Septum formation initiator, from Streptomyces, was the target, and its sequence (possibly one domain of the protein) was: MAGIQIGLIAYTAQQAGTAARSGARAASLQESAQDGCVNAISDWLSVGCSAAEGAEEVTVTATVDIPSIVPGWDFGTAQKTATMPLDH
The binder was a nanobody, numbered like the target sequentially along the chain shown, and its starting sequence was: EVQLLESGGGLVQAGDSLRLSCAASGRTYSIIVMGWFRQAPGKEREFVAAILWFIGKPYYADSVKGRFTISRDNAKNTVYLQMNSLKPEDTAIYYCAAESGTGYITLPRAEEYVYWGQGTQVTVSS

This is the structural model for those sequences.
């Protein structure tokens, strides 16, 4: 049980990183960051993305719920960020 | 569900320094950005600085670059604005602002921030 749960935490963190990168790329092309995040990772994971646009770049933060197989335990979320330059 | 409380305003002379604080409370774990805006009498509200919460990356308006520094206290949910080399044109009410949750925010756009403090007066005399 513990080994599988540790694997889920690590897997979810990897998926959050992938989501953030795909969302940032989408946002840098003036496309939907949320769609980029959702489409980049496993359908069974729940991801939310935010995008913050500065003068020359956009930063996307992806937050993915960590699945729990341990009854009564909550492992929270994995969060990752990615930054891409804006296409001028 | 996020409340912002500014402090540190006051009356100073040109060339002086002043540090503003903004403490966030409530559902602060969802904050993605905090920033400062200012409004002088008869003028529109102006972007001053913002900081991305997760990575601590600062952004500044051109008018304050090199003079103002935004920072955060990672333990206290507090953002600071260190204002050096103050000028009379810096006189304004300074507002703390925050945005949380998901979505897209253009950092200098005040209308994209949902949470606002009540403001603190900064007056710089010559």
């Amino acid at each position: 049980m513990a080994g599988i749960q540790i694997g889920l935490i690590a897997y979810t963190a990897q998926q959050a990183g992938t989501a953030a990168r795909s969302g940032a790329r989408a946002a840098s092309l003036q496309e939907s960051a949320q769609d980029g995040c959702v489409n980049a990772i496993s359908d069974w994971l729940s991801v939310g993305c935010s995008a913050a646009e500065g003068a020359e770049e956009v930063t996307v933060t992806a937050t993915v719920d960590i699945p729990s197989i341990v009854p009564g335990w909550d492992f929270g979320t994995a969060q990752k960020t990615a930054t891409m330059p804006l296409d001028h | 569900e996020v409340q912002l409380l500014e402090s540190g305003g006051g009356l100073v002379q040109a060339g002086d320094s002043l540090r503003l604080s903004c403490a966030a409370s409530g559902r602060t774990y969802s904050i993605i950005v905090m920033g400062w805006f200012r409004q002088a009498p008869g003028k529109e509200r102006e972007f001053v600085a913002a900081i991305l919460w997760f990575i601590g990356k600062p952004y500044y308006a051109d008018s304050v670059k090199g003079r103002f520094t935004i920072s955060r206290d990672n333990a206290k949910n507090t953002v600071y604005l260190q204002m050096n080399s103050l000028k009379p044109e810096d006189t304004a009410i300074y507002y703390c602002a925050a945005e949380s949750g998901t979505g897209y925010i253009t950092l200098p756009r005040a209308e994209e921030y949902v949470y606002w403090g009540q403001g603190t007066q900064v007056t710089v005399s010559s």
The structures and the outcomes below are all computed; they reflect how good each interface was predicted to be, and no experiment stands behind them.

With Y104->N + T106->K in place, the target was predicted to be engaged better than by the starting design, a plain gain that made this mutant the current lead. Both residues sit in CDR3. The starting design had no well-defined placement on the target, so neither Y104 nor T106 could be assigned a contact. In the mutant, the N104 side chain hydrogen-bonded to the backbone of target residues E31 and A33 and lay against A51, while K106 packed against target E53. A positive lysine beside an acidic glutamate is a sensible pairing, which may be part of the reason. The two substitutions arrived together, so the gain cannot be divided between them.

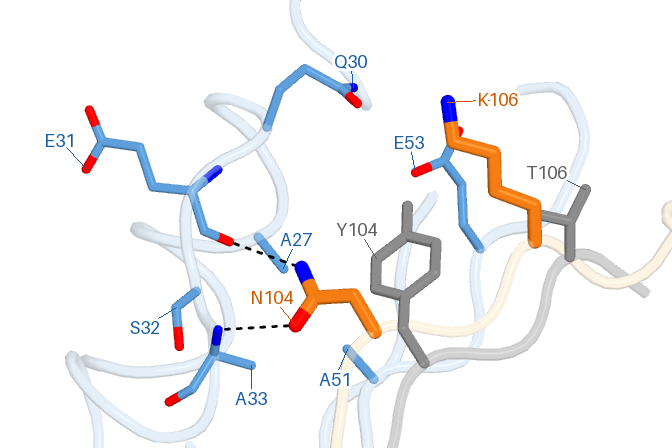
Close-up of Y104->N and T106->K, with the old side chains in gray, the new ones in orange and the target's residues, among them E31, A33, A51 and E53, in blue. Only one of the repeated predictions is pictured each time, with dashes for its possible hydrogen bonds; the text counts only contacts that most of the models share.

Introducing F54->I + Y59->V + N104->F + L107->F into the binder was predicted to decrease its affinity for the target by a large margin, and the current lead stayed as it was. In the lead, two CDR2 aromatics were in use, F54 against target T81 and Y59 against G54. In CDR3, N104 held the backbone of E31 and A33, and L107 packed on A52 and E53 while pairing backbone to backbone with E53. The mutant had no reliable placement, so no replacement contacts can be listed. Phenylalanine at 104 has no polar group with which to keep asparagine's hydrogen bonds, a likely contributor, although four changes at once leave the cause open.

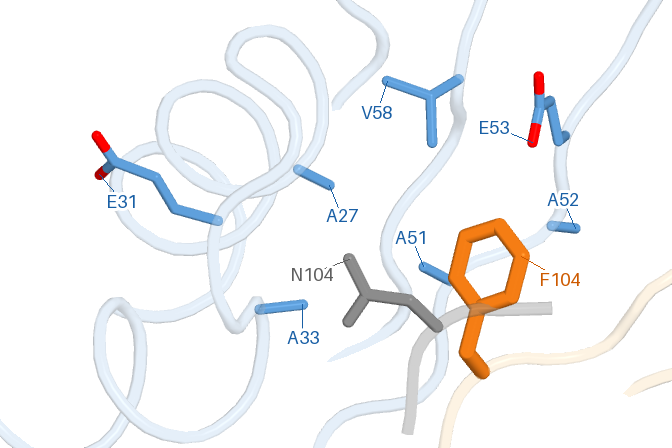
Close-up of N104->F, with target residues including E31, A33, A51 and E53.

Versus the current lead, Y59->E + G103->A + L107->T was predicted to bind far worse, and it was not carried forward. Y59 had packed on target G54, and L107 on A52 and E53. G103, in CDR3, had no side chain to offer, but its backbone was hydrogen-bonded to the backbone of target C49 and A51. None of these contacts could be placed with confidence in the mutant. Threonine is smaller and more polar than leucine, so it probably suited the L107 site less well; the separate effects of the other two substitutions remain unknown.

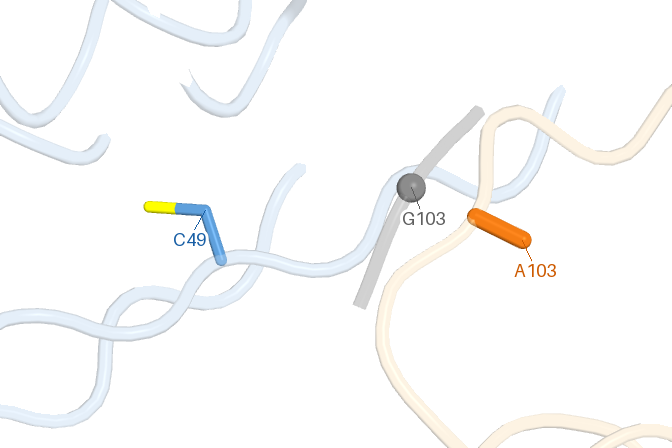
Close-up of G103->A beside target residue C49.

For I32->L + K106->I, predicted binding to the target was far lower, and the current lead was kept. I32, in CDR1, had packed on target S50, and K106, in CDR3, on E53. The mutant gave no dependable arrangement in which to look for either contact. Isoleucine at 106 removes the positive charge that had faced acidic E53, which plausibly hurt. The change at 32 merely exchanged one hydrophobic side chain for another of the same size, and its share of the loss cannot be told.

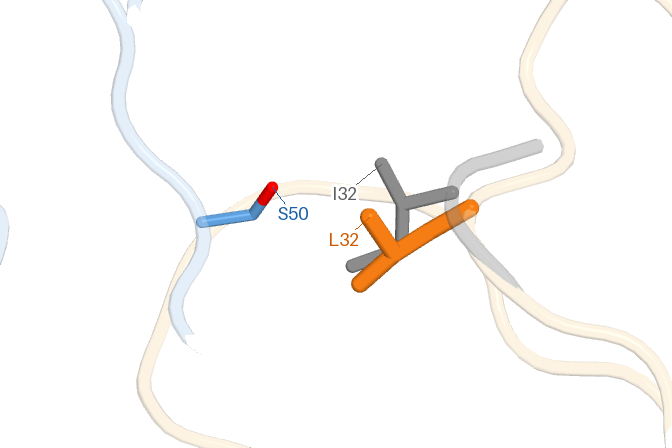
Close-up of I32->L beside target residue S50.

With L52->S + I105->E + L107->F + P108->D in place, the target was predicted to be engaged far worse than by the current lead, which therefore stood. L52, in CDR2, had packed on target A52 and T59. Along CDR3, the backbone of I105 paired with that of A51 and E53, L107 covered A52 and E53, and P108 made only marginal contact with E53. The computed complex lost its definition, and these contacts with it. Two of the new side chains, E105 and D108, bring negative charge close to the target's own E53, so repulsion is a reasonable inference, though not one that this mutant isolates.

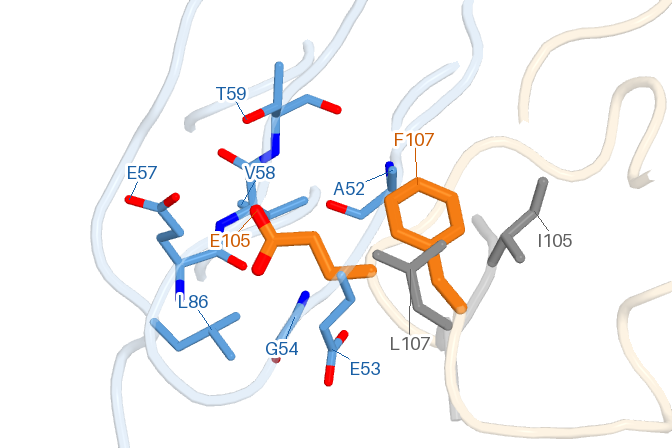
Close-up of I105->E and L107->F, the variant laid onto the earlier design's pose, with target residues including A52, E53, E57 and T59.

Introducing T102->N + G103->S + N104->Y + K106->T into the binder was predicted to decrease its affinity for the target greatly, so the current lead did not change. All four positions lie in CDR3. T102 had packed on target G48 and C49, G103 had paired through its backbone with C49 and A51, N104 had bonded to the backbone of E31 and A33, and K106 had lain against E53. This mutant restored the starting residues at 104 and 106, and, like the starting design, it had no settled placement. Losing the lysine charge opposite E53 may have contributed; the parts played by N102 and S103 could not be separated.

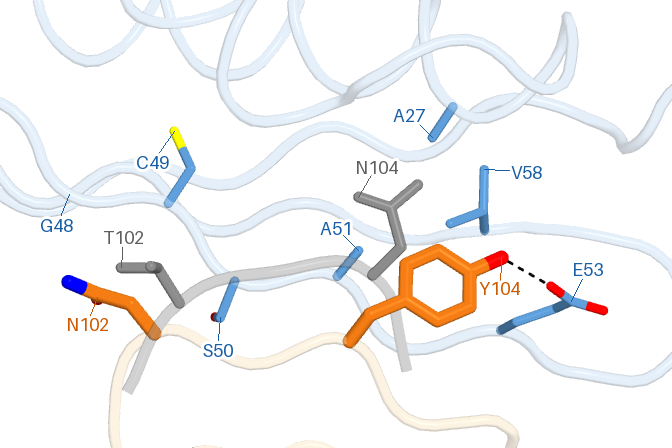
Close-up of T102->N and N104->Y, with target residues including G48, C49, A51 and E53.

Versus the current lead, I32->T + L52->I + T102->N was predicted to bind better, a plain gain, and this mutant became the new lead. T32 in CDR1 kept the packing on target S50 and added a hydrogen bond to it. N102 in CDR3 still packed on G48 and C49, and its side chain now also bonded to the backbone of C49. I52 in CDR2 rested on A52 and T59 just as L52 had. The improvement probably owes something to the two polar side chains, each of which gained a hydrogen bond without giving up its packing, but the three changes were only tested as a set.

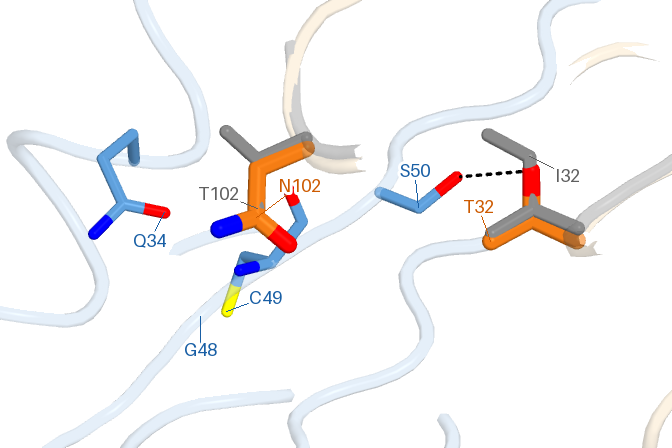
Close-up of I32->T and T102->N, with target residues Q34, G48, C49 and S50.

For T32->P + I52->L + K106->T, predicted binding to the target was far lower, and the mutant was dropped. T32 had been hydrogen-bonded to target S50, I52 had packed on A52 and T59, and K106 on E53. No trustworthy placement came back for the mutant. Proline has no hydroxyl with which to replace threonine's hydrogen bond, a probable cost at position 32. Leucine at 52 had already served in an earlier lead, so by itself it seems a less likely culprit, though it was not tested alone here.

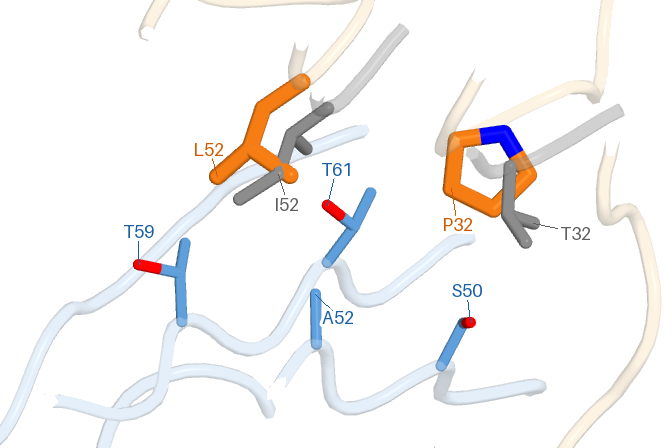
Close-up of T32->P and I52->L, with target residues S50, A52, T59 and T61.

With T32->N + V33->S + I55->V in place, the target was predicted to be engaged far worse than by the current lead, which was retained. In CDR1, T32 had bonded to and packed on target S50, while V33 only grazed A52. In CDR2, I55 had packed on T81. The mutant's position on the target was not defined well enough to show what replaced them. Valine is smaller than isoleucine and may have covered T81 less fully, but that is a modest change for so large a drop, and the contacts do not account for the rest.

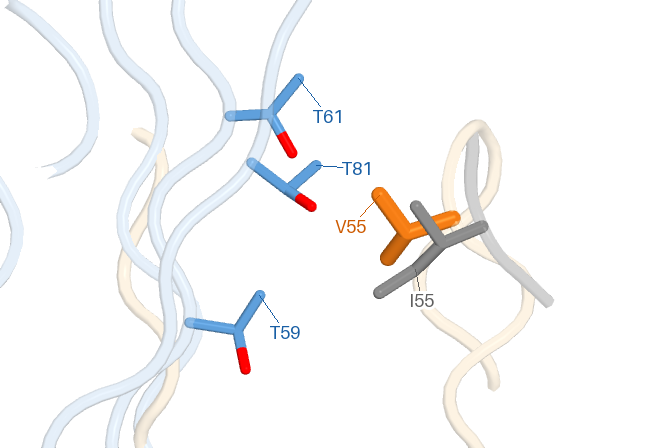
Close-up of I55->V, the variant laid onto the earlier design's pose, with target residues T59, T61 and T81.

Introducing F54->A + K106->T + P108->D into the binder was predicted to decrease its affinity for the target by a wide margin, and the current lead remained in force. F54, in CDR2, had packed on target T61 and Q79, K106 had lain on E53, and P108 had just reached E53. Afterward the complex could not be modelled with any certainty. Alanine removes the whole aromatic ring at 54, so lost packing is a fair inference. The changes at 106 and 108, which took away a positive charge and added a negative one near E53, may have mattered as much.

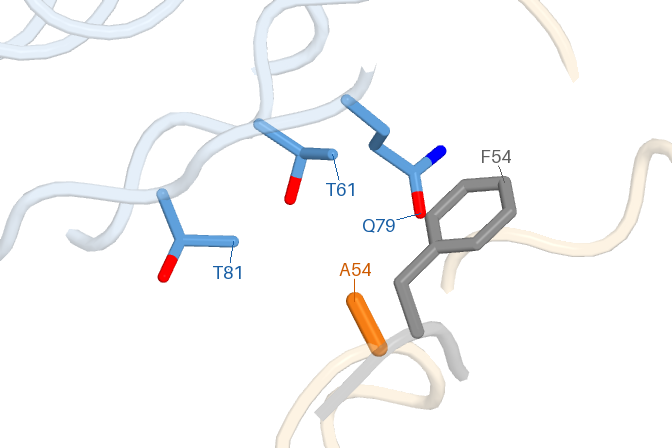
Close-up of F54->A, with target residues T61, Q79 and T81.

Versus the current lead, P58->T + I105->Y was predicted to bind far worse, so it was set aside. P58, in CDR2, had no lasting contact with the target. I105, in CDR3, had paired through its backbone with target A51 and E53, and its side chain had packed on A52. The mutant had no well-determined placement. Tyrosine is bulkier and more polar than isoleucine, but the contacts alone do not show whether that, or the loss of P58, was responsible.

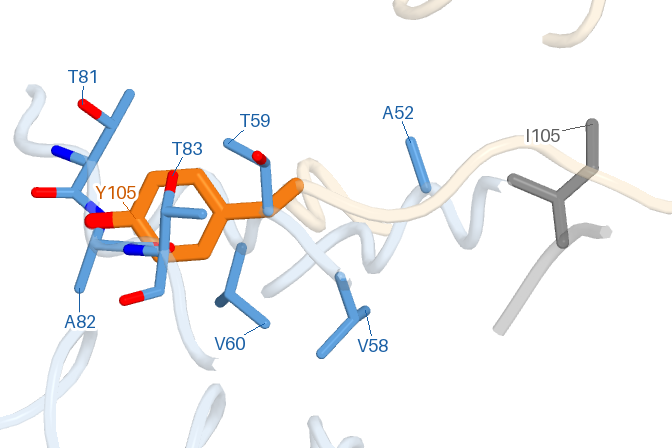
Close-up of I105->Y, the variant laid onto the earlier design's pose, with target residues including A52, T59, T81 and T83.

For I105->Y + A110->P, predicted binding to the target was far lower, and the current lead again stood. The starting contacts at 105 were the same as in the previous mutant: backbone pairing with target A51 and E53, and packing on A52. A110, further along CDR3, had no steady contact. Once more the modelled complex was too uncertain to read. Proline restricts the backbone, so P110 could have disturbed the loop, but nothing here separates its effect from that of Y105.

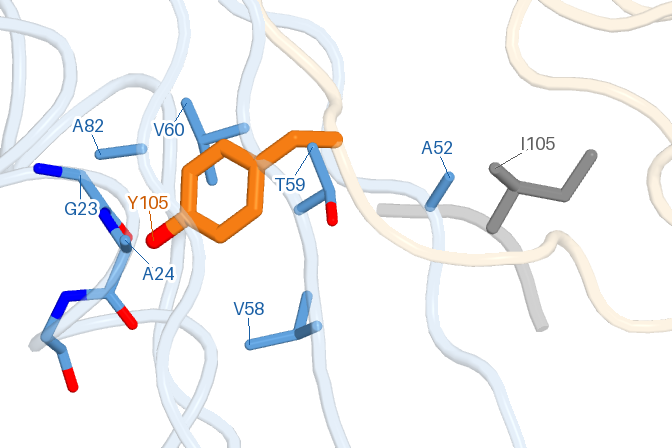
Close-up of I105->Y, the variant laid onto the earlier design's pose, with target residues including R25, A52, T59 and V60.

With I52->V + F54->Y + I55->E + Y59->W in place, the target was predicted to be engaged worse than by the current lead, a plain loss, and the mutant was not adopted. Its placement was still clear, so the CDR2 contacts can be compared directly. V52 kept T59 but lost A52, and Y54 still packed on T61 and Q79. E55 stayed on T81 and gained a hydrogen bond to it. W59 still packed on G54 and E57 but lost Y59's hydrogen bonds to E57 and T59, and the unchanged K57 lost its own bond to T59. The one bond gained probably did not repay those lost.

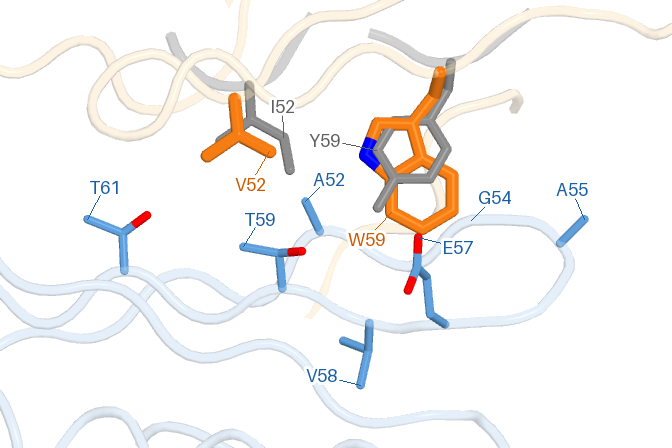
Close-up of I52->V and Y59->W, with target residues including A52, G54, E57 and T59.

Introducing Y29->S + E99->I + I105->Y + E112->D into the binder was predicted to increase its affinity for the target by a large margin, and this mutant became the new lead. S29 in CDR1, and I99 and D112 in CDR3, had no steady contact with the target, nor had the residues they replaced. Y105 kept the backbone pairing with A51 and E53 but lost the packing on A52. Elsewhere, F54 let go of T61, and K57 and Y59 lost their bonds to T59. The contacts therefore do not explain the gain. They do show that tyrosine at 105 can be accommodated in this combination.

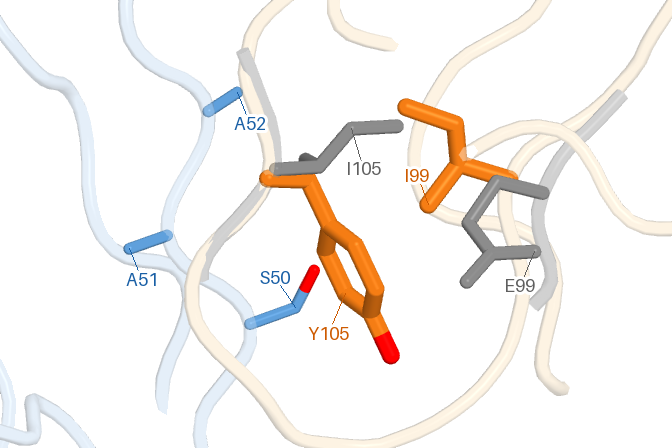
Close-up of E99->I and I105->Y, with target residues S50, A51 and A52.

Versus the current lead, I52->R + Y59->F + Y105->F + L107->F was predicted to bind far worse, and the lead was unchanged. I52 had packed on target A52 and T59, Y59 had packed on G54 and E57 with a hydrogen bond to E57, Y105 had paired through its backbone with A51 and E53, and L107 had covered A52 and E53. None of this could be located in the mutant. Arginine puts a long, charged side chain where a compact hydrophobic one had packed, a likely penalty, though the three phenylalanines may each have added to it.

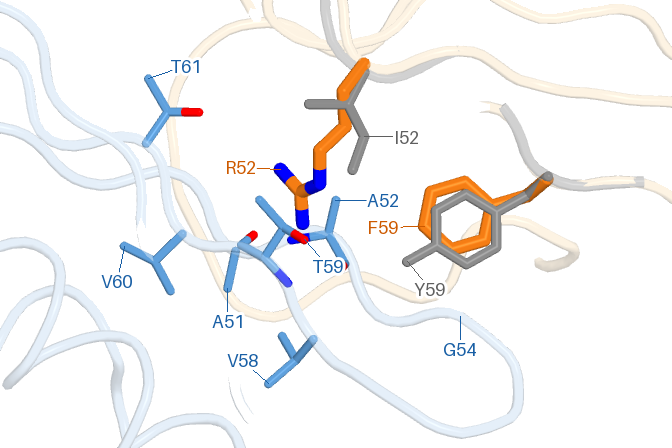
Close-up of I52->R and Y59->F, the variant laid onto the earlier design's pose, with target residues including A52, G54, T59 and T61.

For K57->Y + K106->L, predicted binding to the target was far lower, and the mutant was rejected. K57, in CDR2, had formed a salt bridge with target E57, and K106, in CDR3, had packed on E53. The mutant's placement was left unresolved. Both substitutions removed a positive charge facing an acidic target residue, which probably explains part of the drop, though not which lysine mattered more.

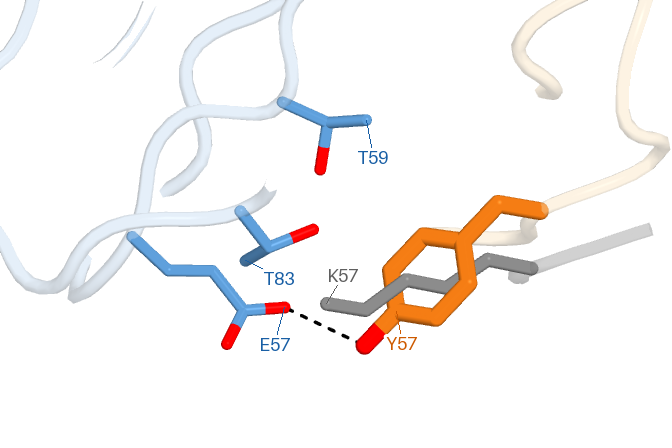
Close-up of K57->Y, with target residues E57, T59 and T83.

The best design overall was thus the lead that carried Y29->S + E99->I + I105->Y + E112->D on top of the earlier gains, predicted to bind far better than the starting design: EVQLLESGGGLVQAGDSLRLSCAASGRTSSITVMGWFRQAPGKEREFVAAIIWFIGKPYYADSVKGRFTISRDNAKNTVYLQMNSLKPEDTAIYYCAAISGNGNYKLPRAEDYVYWGQGTQVTVSS

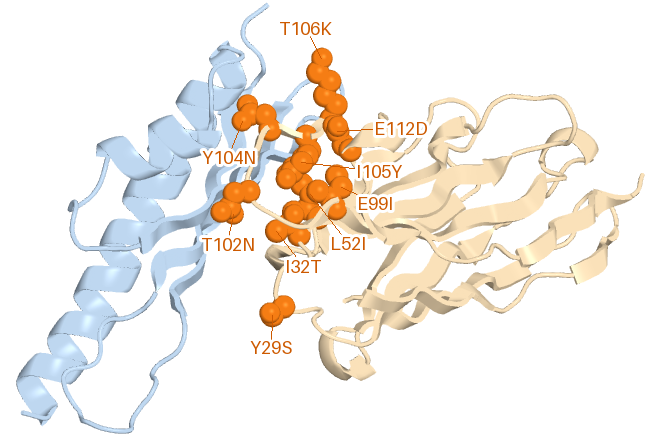
The whole final complex, with the target in pale blue, the binder in pale orange and the side chains that differ from the start as orange spheres.

Taken together, the predictions favor a binder that lays CDR3 along the target strand from G48 to E53 and supports it with CDR2 and CDR1. At 102 and 104 they favor asparagine, whose side chain can bond to exposed target backbone, at C49 for N102 and at E31 and A33 for N104; phenylalanine and tyrosine at 104 appeared only in losing sets. Position 103 is best left as glycine, since alanine and serine both came with large losses. Position 107 is best left as leucine, since neither phenylalanine nor threonine appeared in a successful mutant.

The acidic residues E53 and E57 call for positive charge, supplied by K106 and K57. Every replacement of either lysine accompanied a large predicted loss, and so did each mutant that placed an acidic side chain at 105 or 108, near E53. In CDR2, the predictions favor a compact hydrophobic residue at 52, where isoleucine and leucine both served but serine and arginine did not, an aromatic at 54, isoleucine at 55 and tyrosine at 59. In CDR1, threonine at 32 suits S50, while proline and asparagine there fell in losing sets.

Some doubt remains throughout, because every mutant combined at least two substitutions. Position 105 is the clearest warning: tyrosine there accompanied two large losses and then the largest gain, so its value appears to depend on what surrounds it.